# Facing a methyltransferase domain: a minibinder on a hydrophobic edge

## The target and the starting design

The target is a Methyltransf_11 domain-containing protein, and the sequence used here may be one domain of it. Domains of this family are typically found in enzymes that transfer methyl groups from S-adenosylmethionine.

Target sequence: KCSQSAHNPPGDKLPLANNSVDFVVNSHVLEHFYDPIKTIEEWLRVVKPGGFVYMDIPHKERTFDRPRNRTTLAELIDRHSRPLAGVADAHGHHSVWITEDVLELCRHFNWTVAEWRDSDDKLGIGFTVVLKKT

The binder is a minibinder of 68 residues, with several strands followed by a C-terminal helix.

Starting design: MRIFDHTHEDLNVRVIVIDNEATNTMILLVINLKTDKRGMFFGTKEKREAVLKDGLDELLEATRELLQ

Predicted starting complex, target first:
């Protein structure tokens, strides 16, 4: 049995070295973390220079999140300044985005966007943003 | 935290699954043993059952080109 709460590493702190993988792929993951900035920073940390982070994210207008307000950049920056444990919320979404919101976040942090698509060819409920580590 | 580590010698691929129930996360690390190209697939609890039960061979097939 766990003798302290910190023996399980946070889910947005990966047990991988810097620059250790050629690419990261995730689908419908980012919205489950309280601090998406920290989560993306971890993905960019582990990927090699020139490598890619592929993200497939549910779109507010195409999911059960439709009646919810979009999560603002200011809110995400605020969460990042006061981080919580990296436990993903299995029951709901901490963040609600349209494609433009994630592109705004990437511009703010100067993350290089190699490609993006406003639609997901397979499911139709999400959008794709691909980052390249420079 | 559970770790599954298996080498598919016929395909020259090593798969490491790190399943962290406490954080509701799963990492699938796939390594092409001929090229040392490495892909990481990151997921939450919803994906864990699919990968562990039905999806590993399908995932390896879908990712083979990325790992070349």
């Amino acid at each position: 049995k766990c003798s302290q709460s910190a023996h399980n590493p946070p889910g947005d702190k990966l047990p991988l070295a810097n620059n250790s993988v050629d690419f990261v792929v995730n689908s419908h993951v980012l919205e489950h973390f309280y601090d998406p900035i920290k989560t993306i920073e971890e993905w960019l940390r582990v990927v090699k220079p020139g490598g890619f982070v592929y993200m497939d994210i549910p779109h507010k207008e195409r999911t059960f999140d439709r009646p919810r307000n979009r999560t603002t950049l200011a809110e995400l920056i605020d969460r990042h300044s006061r981080p919580l444990a990296g436990v993903a919320d299995a029951h709901g979404h901490h963040s609600v985005w349209i494609t433009e919101d994630v592109l705004e976040l990437c511009r703010h942090f100067n993350w290089t966007v190699a490609e993006w698509r406003d639609s997901d060819d397979k499911l139709g409920i999400g959008f794709t943003v691909v980052l390249k580590k420079t | 935290m559970r770790i599954f580590d298996h080498t598919h010698e016929d395909l020259n691929v090593r798969v490491i699954v790190i399943d962290n129930e406490a954080t509701n996360t799963m990492i699938l690390l796939v390594i092409n043993l001929k090229t040392d190209k490495r892909g990481m697939f990151f997921g939450t609890k919803e994906k864990r059952e699919a990968v562990l039960k039905d999806g590993l061979d399908e995932l390896l097939e879908a990712t083979r080109e990325l790992l070349q």

Structures and binding effects alike were computed by prediction models; nothing here was measured at the bench.

In the starting model, the binder's strand 4 ran beside the target strand that holds Phe23, Val24 and Val25, and the two were joined by backbone hydrogen bonds. Binder Arg38 paired with target Asp22 and Phe23, Met40 with Phe23 and Val25, and Phe42 with Val25. The side chains of this strand did much of the remaining work. Met40 lay against target Leu14, Leu16, Val21 and Val24, Phe41 covered Phe23 and Val25, and Phe42 reached Leu14, Val29, Phe33 and Trp43. Lys37 sat against the acidic Asp22.

Two other regions of the binder supported this core. On the helix, Leu66 and Leu67 both rested on target Phe23. On the loop and strand 3, Ala22 met Asn8, Thr23 met Pro10 and Gly11, and Ile27 met Leu14 and Pro15, while the side chain of Asn24 hydrogen-bonded to the backbone of target Ala88. The target surface is therefore largely hydrophobic, with an acidic residue at one end of the paired strand.

## V17A + I27T

This mutant shortened Val17 on strand 2 and replaced Ile27 on strand 3 with a small polar residue. The pair was computed to be favorable, and both edits were carried forward. Residue 17 had no steady contact with the target before or after. Ile27 had rested on target Leu14 and Pro15, whereas Thr27 kept only a faint touch on Leu14. The interface thus lost hydrophobic contact while the prediction improved, so the contacts do not explain the gain, and neither edit can be credited alone.

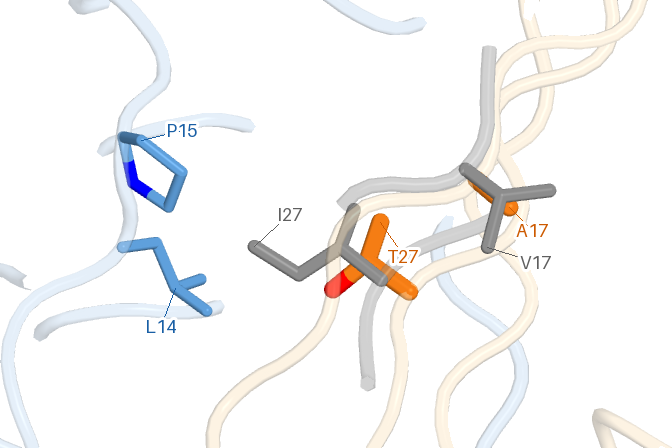
I27T and V17A in close-up, with the old side chains in gray, the new ones in orange, and target residues Leu14 and Pro15 in blue. Each close-up shows one of several predicted models, with close polar atoms joined by dashes; the text goes by what most predictions agree on, which may be fewer bonds.

## I18M + L66F

Here Ile18 on strand 2 became methionine, and Leu66 on the helix became phenylalanine. The mutant underperformed the current lead in silico, and neither edit was kept. Met18 held the same contact with target Pro15 that Ile18 had made. The helix changed more: Leu66 had sat firmly on target Phe23, but Phe66 lost that contact and only grazed Tyr54. The lost hydrophobic contact may have contributed, although the paired design leaves the blame unassigned.

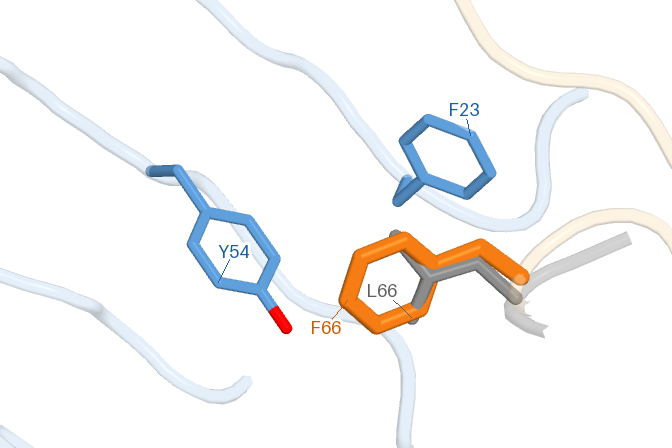
L66F in close-up, with target residues Phe23 and Tyr54.

## F41M

Phe41, in the middle of strand 4, was replaced by methionine. This single edit was expected to reduce affinity, and the current lead stayed as it was. Phe41 had covered both Phe23 and Val25 of the target; Met41 still met Val25 but no longer Phe23. Methionine is hydrophobic too, so polarity was not the issue. A likely reason is the loss of an aromatic ring that had faced an aromatic target residue.

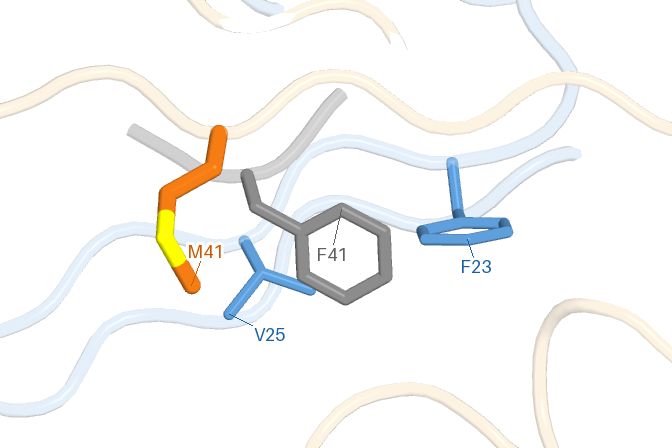
F41M in close-up, with target residues Phe23 and Val25.

## A22V + L66A

This mutant enlarged Ala22 in the loop and cut Leu66 on the helix back to alanine. It was computed to be strongly unfavorable, and both edits were dropped. Ala22 had met target Gly11, while Val22 made only slight contact with Val87. Ala66 reached nothing on the target, so the hold on Phe23 was gone. Contacts also disappeared at unedited positions, between binder Thr23 and target Gly11 and between binder Phe42 and target Leu14. Alanine is probably too short to replace leucine against Phe23, but the combined test cannot separate that from the loop edit.

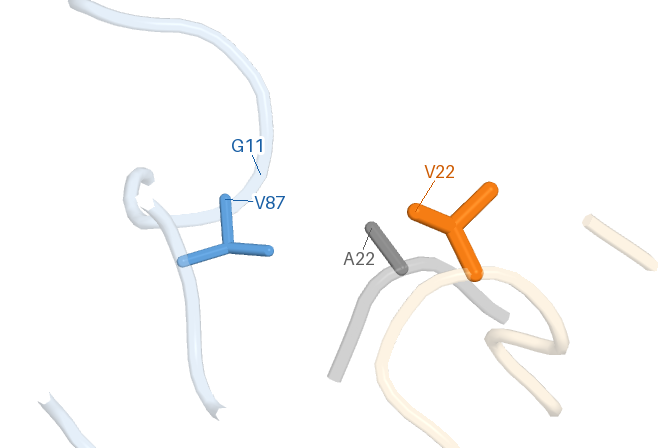
A22V in close-up, with target residues Gly11 and Val87.

## N20I + E21Y

Asn20, at the end of strand 2, became isoleucine, and the neighboring loop residue Glu21 became tyrosine. The mutant was computed to be about neutral, and the current lead was retained. Asn20 had only brushed target Pro10 and Gly11, while Ile20 settled against Pro15. Residue 21 had no steady partner in either form. Elsewhere, binder Thr44 picked up a contact with target Ala90. The additional contacts brought no predicted benefit, a reminder that more contact does not guarantee a better design.

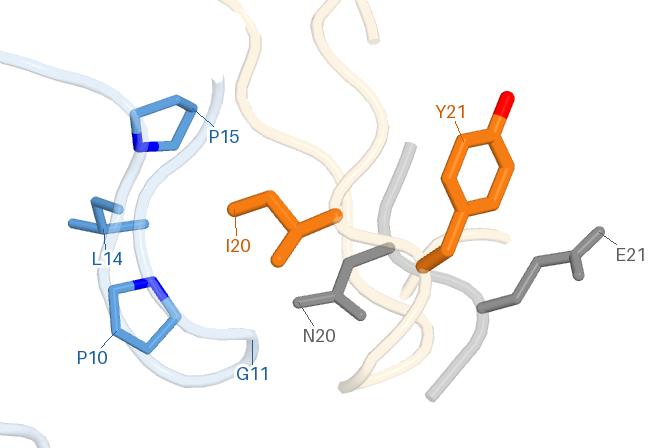
N20I and E21Y in close-up, with target residues Pro10, Gly11, Leu14 and Pro15.

## N24D + D36A

In this mutant, Asn24 on strand 3 gained a negative charge and Asp36 on strand 4 lost one. It fell far below the current lead in silico, and neither edit was kept. By this stage Asn24 no longer held a steady contact with the target, and Asp36 lay only lightly against target Asp22. The model gave no placement of the mutant that could be trusted, so its new contacts cannot be read. The old ones were too weak to account for so large a predicted loss, and the cause remains open.

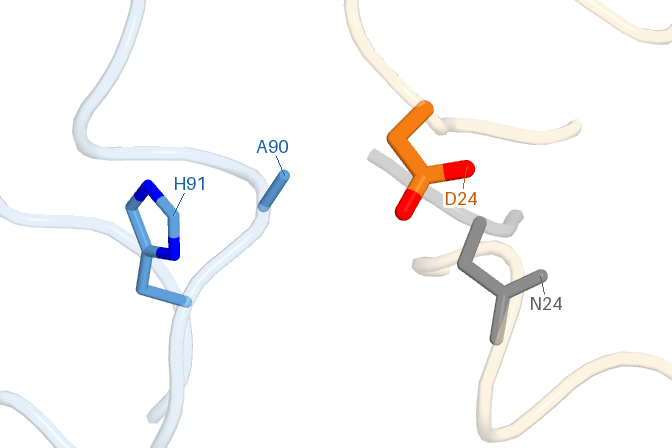
N24D in close-up, with target residues Ala90 and His91.

## G39I + L66F

Gly39 on strand 4 received a large hydrophobic side chain, and Leu66 on the helix again became phenylalanine. The mutant was expected to leave affinity about unchanged, so the current lead stood. Gly39 had barely reached target Phe23, whereas Ile39 lay firmly on it. In exchange, Phe66 only skimmed Phe23, and the neighboring Leu67 let go of it. The new contact on the strand may have compensated for the weaker helix contacts, which would fit the even result.

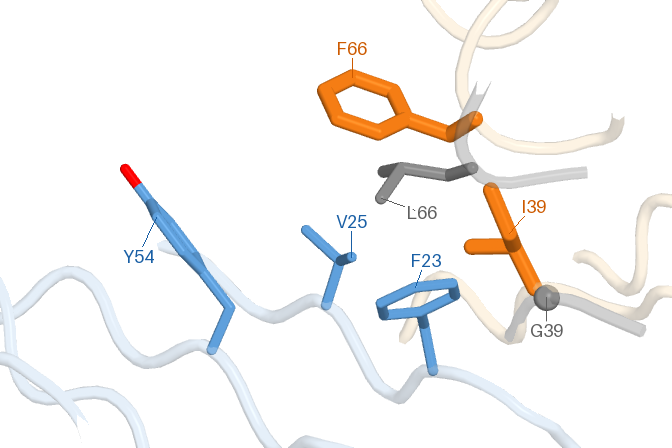
L66F and G39I in close-up, with target residues Phe23, Val25 and Tyr54.

## N12H

Asn12 on strand 2 was changed to histidine. This single edit was computed to be strongly favorable, and it was carried forward. Neither Asn12 nor His12 made a steady contact with the target. The only interface change was at binder Thr23, which now also touched target Ala88. That one contact seems too little to explain a large predicted gain. The effect may arise within the binder itself, but the contacts cannot show how.

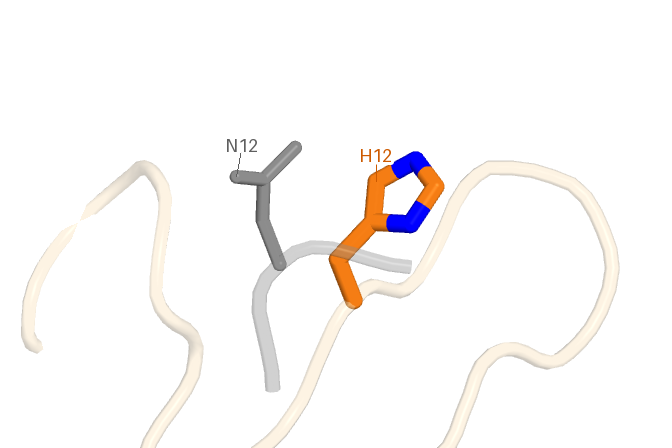
N12H in close-up, where no target residue is close enough to be drawn.

## F41W + T63M

Phe41 on strand 4 was exchanged for the larger tryptophan, and Thr63 on the helix for methionine. The mutant was expected to reduce affinity greatly, and both edits were discarded. Trp41 gave up the firm contacts with target Phe23 and Val25, leaving only light touches on Val25 and Asn26. Met63, previously a residue without a steady partner, did land on Phe23. The whole binder shifted, however: Thr23 lost target Phe33 and Ala88, and Met40 lost Leu14. The bulk of tryptophan may have been hard to accommodate where phenylalanine had fitted, though T63M could also have played a part.

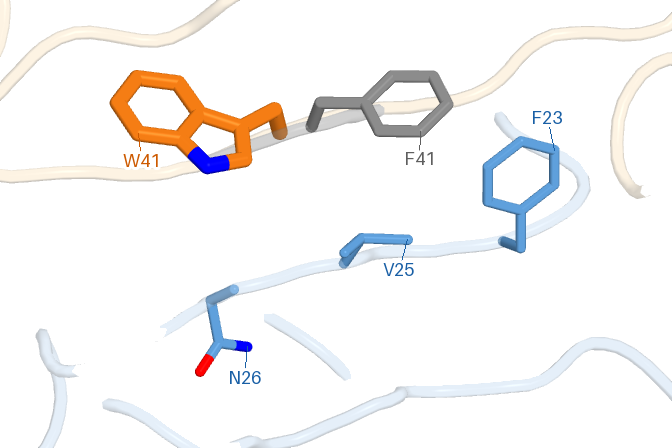
F41W in close-up, with target residues Phe23, Val25 and Asn26.

## K37N + M40I

Two strand 4 residues changed together: Lys37 became the neutral asparagine, and Met40 became isoleucine. The pair was computed to be strongly unfavorable, and the current lead was kept. Asn37 still lay against target Asp22 but without a positive charge. Ile40 preserved the backbone pairing with Phe23 and Val25, along with contacts to Leu16 and Val24, but lost Leu14 and Val21. The binder's placement moved as well. Losing the charge opposite an acidic residue is a plausible contributor, but its share cannot be separated from that of M40I.

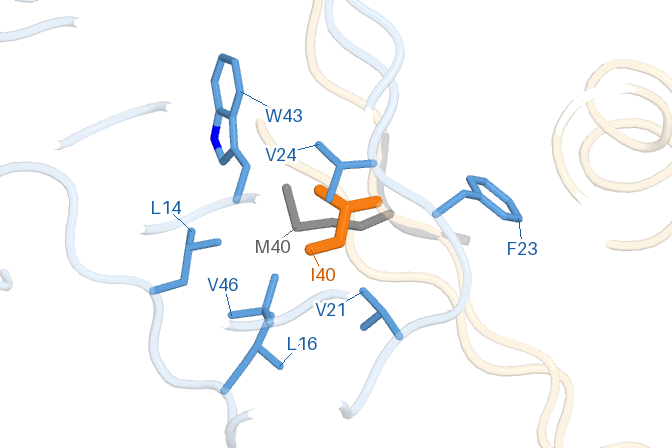
M40I in close-up, with target residues Leu14, Leu16, Val21, Phe23, Val24, Trp43 and Val46.

## R38I

Arg38 on strand 4 was replaced by isoleucine, removing a positive charge. The mutant matched the current lead in silico, and the edit was not carried forward. Both side chains lay against target Val21. The hydrogen bonds to Asp22 and Phe23 also survived, as would be expected of bonds made by the binder's backbone rather than its side chain. Nearby, binder Leu29 gained a contact with target Leu16. The arginine side chain therefore appears dispensable in the model, even with Asp22 close by.

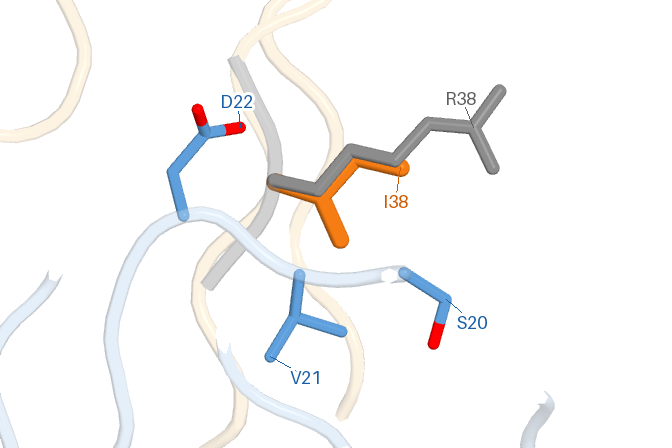
R38I in close-up, with target residues Ser20, Val21 and Asp22.

## R48Q + V51I

Both edits fell on the helix: Arg48 became the uncharged glutamine, and Val51 the slightly larger isoleucine. Together they outperformed the current lead in silico, and both were carried forward. None of the four side chains, old or new, held a steady contact with the target. The interface therefore offers no explanation for the predicted gain. An effect on the binder's own fold is possible, but it was not shown, and the two edits were never separated.

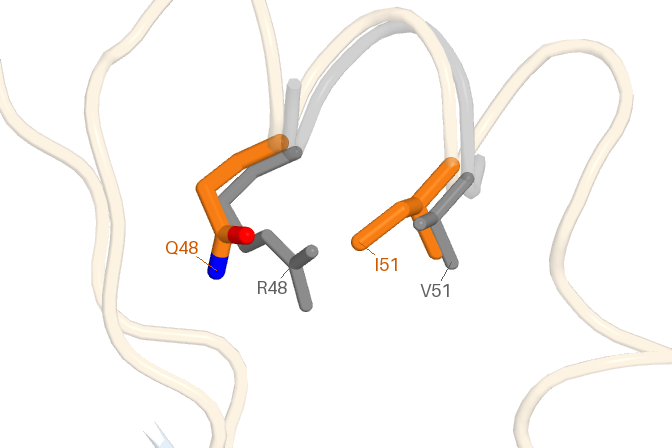
R48Q and V51I in close-up, where no target residue is close enough to be drawn.

## D36I + F42D

Two strand 4 residues changed character: Asp36 became hydrophobic, and Phe42 became acidic. The mutant was computed to be far less favorable than the current lead, and neither edit was kept. Asp36 had touched target Asp22 only lightly. Phe42 had been one of the best-connected residues, in contact with Leu14, Asn26, Val29, Phe33 and Trp43. No reliable placement emerged for the mutant. A charged side chain is poorly suited to such a largely hydrophobic pocket, which probably explains much of the loss, although D36I was changed at the same time.

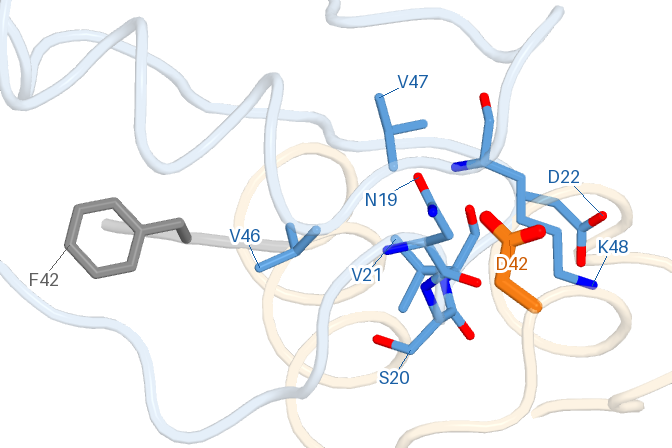
F42D in close-up, with the variant laid onto the earlier design's pose, and target residues Asn19, Ser20, Val21, Asp22, Val46, Val47 and Lys48.

## M40L

Met40 on strand 4 became leucine, this time as the only edit. The mutant was computed to be about as favorable as the current lead, which stayed in place. Leu40 kept the backbone pairing with Phe23 and Val25 and still lay against target Leu16, Val21 and Val24. Only the contact with Leu14 was missing. Leucine is hydrophobic and similar in size to methionine, which probably explains why so little changed.

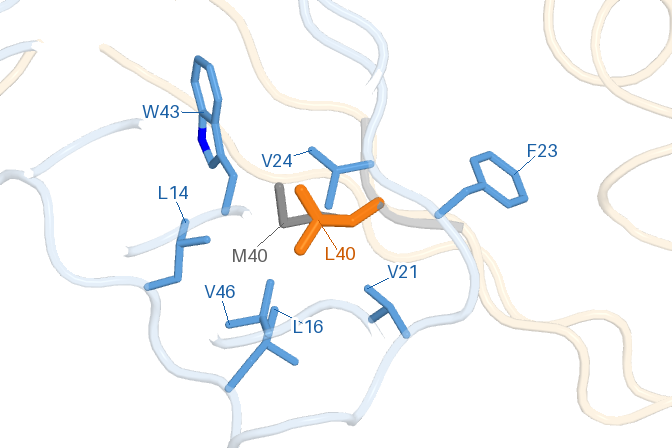
M40L in close-up, with target residues Leu14, Leu16, Val21, Phe23, Val24, Trp43 and Val46.

## A22E + D36H

This mutant put an acidic residue at loop position 22 and took one away at position 36 on strand 4. Its expected affinity was about that of the current lead, and neither edit was adopted. Ala22 had only a light touch on target Asn8; Glu22 kept it and added an equally light one on Gln4. His36, like Asp36, did no more than brush Asp22. Contacts this weak at both positions fit a neutral result.

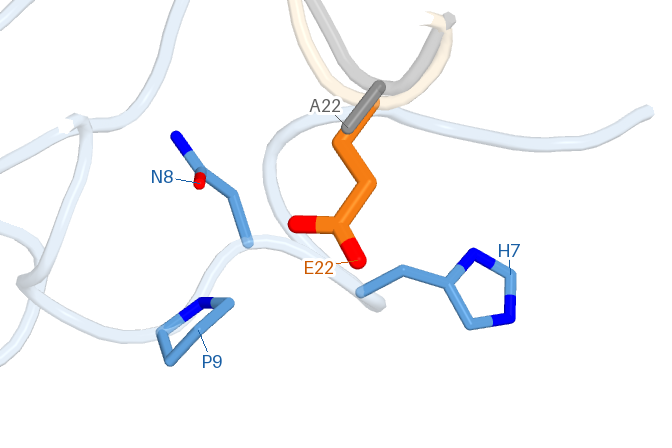
A22E in close-up, with target residues His7, Asn8 and Pro9.

## T27I

This edit returned strand 3 position 27 to the isoleucine of the starting design. It made no clear difference in silico, so Thr27 remained in the current lead. Thr27 had made slight contact with target Leu14, Pro15 and Leu16, while Ile27 sat firmly on Leu14 and Pro15. The regained hydrophobic contact had no visible predicted value. On this later background, at least, threonine held no clear advantage over isoleucine, so the earlier gain from V17A + I27T cannot simply be assigned to position 27.

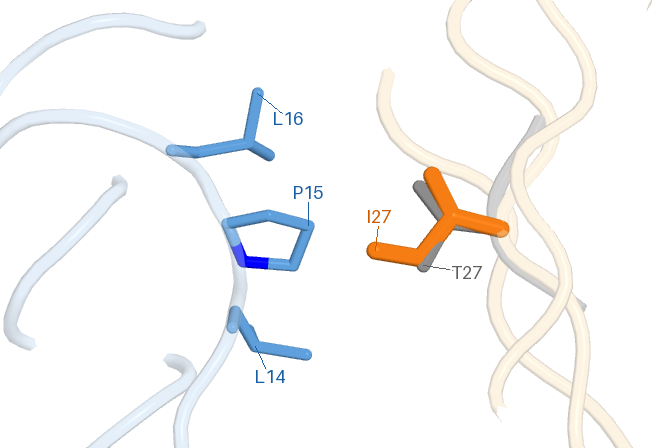
T27I in close-up, with target residues Leu14, Pro15 and Leu16.

## A22V

Ala22 in the loop became valine, now without a partner edit. The mutant was computed to be neutral, and the current lead was unchanged. Ala22 had grazed target Asn8, while Val22 rested on Gly11. The loop evidently tolerated the extra bulk in the model. This also casts light on the poor A22V + L66A pair: the damage there more likely came from L66A or from the combination, although the background had since changed.

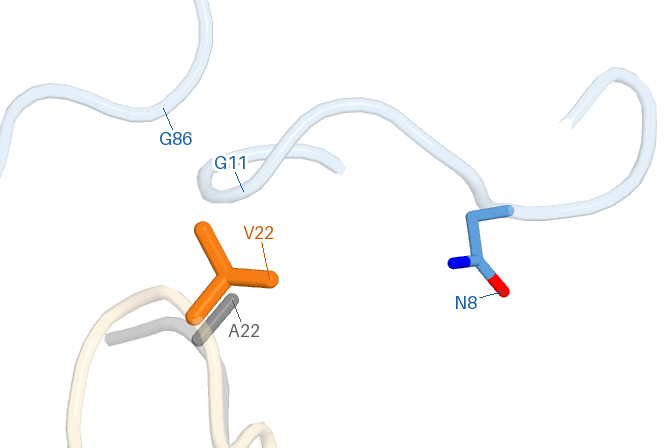
A22V in close-up, with target residues Asn8, Gly11 and Gly86.

## K37R + M40V

Lys37 was exchanged for arginine, keeping its positive charge, and Met40 for the smaller valine. The mutant performed on a par with the current lead in silico, and neither edit was carried forward. Arg37 stayed against target Asp22 and formed a salt bridge with it. Val40 retained the backbone pairing and its contacts with Val21 and Val24 but lost Leu14 and Leu16. A stronger charge interaction may have balanced the smaller hydrophobic contact, though the edits were not tested apart.

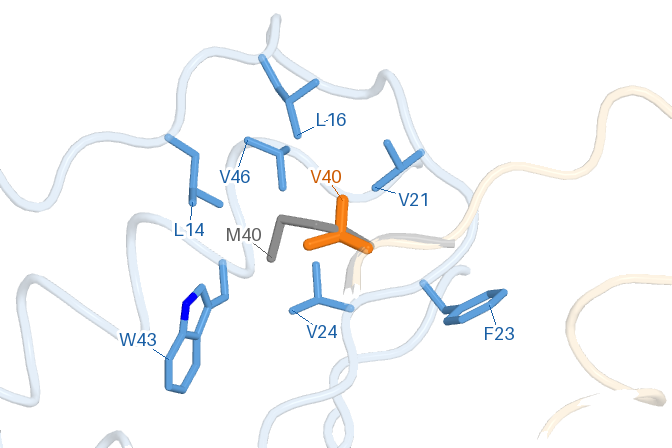
M40V in close-up, with target residues Leu14, Leu16, Val21, Phe23, Val24, Trp43 and Val46.

## R38K + L67Y

Arg38 on strand 4 became lysine, and Leu67 on the helix became tyrosine. This pair was expected to neither enhance nor reduce affinity appreciably, and the current lead was retained. Lys38 kept the contact with target Val21 and all the backbone hydrogen bonds to Asp22 and Phe23, but its charge came close to that of target Lys48. Tyr67 stayed on Phe23, as Leu67 had. The main contacts were preserved at both positions, in keeping with the even outcome.

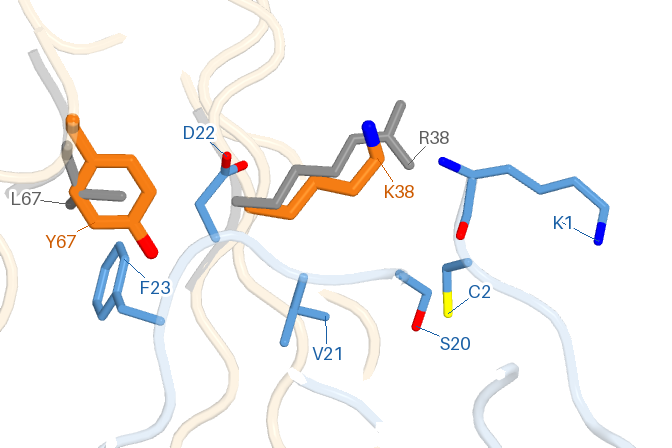
R38K and L67Y in close-up, with target residues Lys1, Cys2, Ser20, Val21, Asp22 and Phe23.

## The final design

The best design overall was the lead that emerged from R48Q + V51I. It differs from the start by N12H, V17A, I27T, R48Q and V51I, and it was computed to be far more favorable.

Final design: MRIFDHTHEDLHVRVIAIDNEATNTMTLLVINLKTDKRGMFFGTKEKQEAILKDGLDELLEATRELLQ

Its interface was modelled with confidence. Strand 4 kept its backbone pairing and its side-chain contacts, Leu66 lay on target Phe23 and Tyr54, Leu67 lay on Phe23, and binder Glu58 formed a salt bridge with target Lys122. None of the five changed residues makes a firm contact with the target. Whether the design binds in reality is unknown.

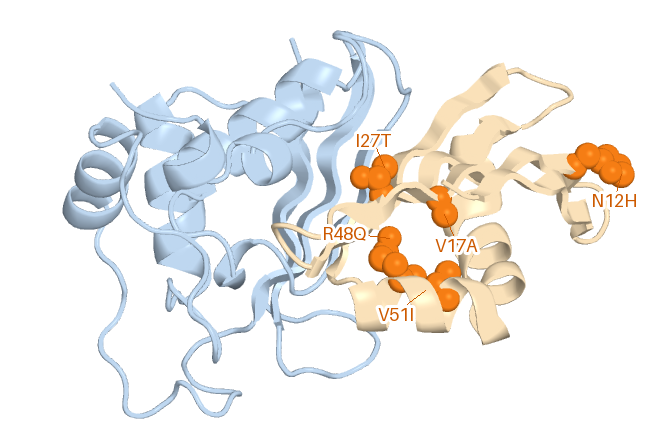
The whole final complex, with the target in pale blue, the binder in pale orange, and the side chains that differ from the start as orange spheres.

## What this target wants from a binder

The predictions favor a binder strand that pairs with the target's Asp22–Val25 edge and presents hydrophobic side chains to its surroundings. Position 42 carries the broadest contact, and a large hydrophobic residue such as phenylalanine suits it. An acid there is best avoided, although the one tested came with D36I. Position 41 favors phenylalanine: methionine alone was predicted to be worse, and tryptophan much worse when paired with T63M.

Position 40 needs a hydrophobic side chain but is less strict. Leucine matched methionine, and valine was tolerated alongside K37R. Isoleucine appeared only in a poor pair with K37N, so its own effect is unresolved. At position 37, a positive charge facing target Asp22 looks sensible, since arginine was tolerated and asparagine was not, again in paired tests. Position 38 contributes mainly through its backbone and accepted arginine, isoleucine or lysine.

On the helix, leucine at position 66 is the safer choice against Phe23. Alanine and phenylalanine there both appeared in losing pairs, though phenylalanine broke even beside G39I. Position 67 accepted tyrosine as well as leucine. Loop position 22 and strand position 27 tolerated quite different side chains, so they offer little leverage.

Finally, every edit that was carried forward lay at a position with little or no firm contact in the final model. For this target, the predictions favor preserving the hydrophobic strand and its helix support while also exploring residues away from the interface, where the contacts alone would not have pointed to a gain.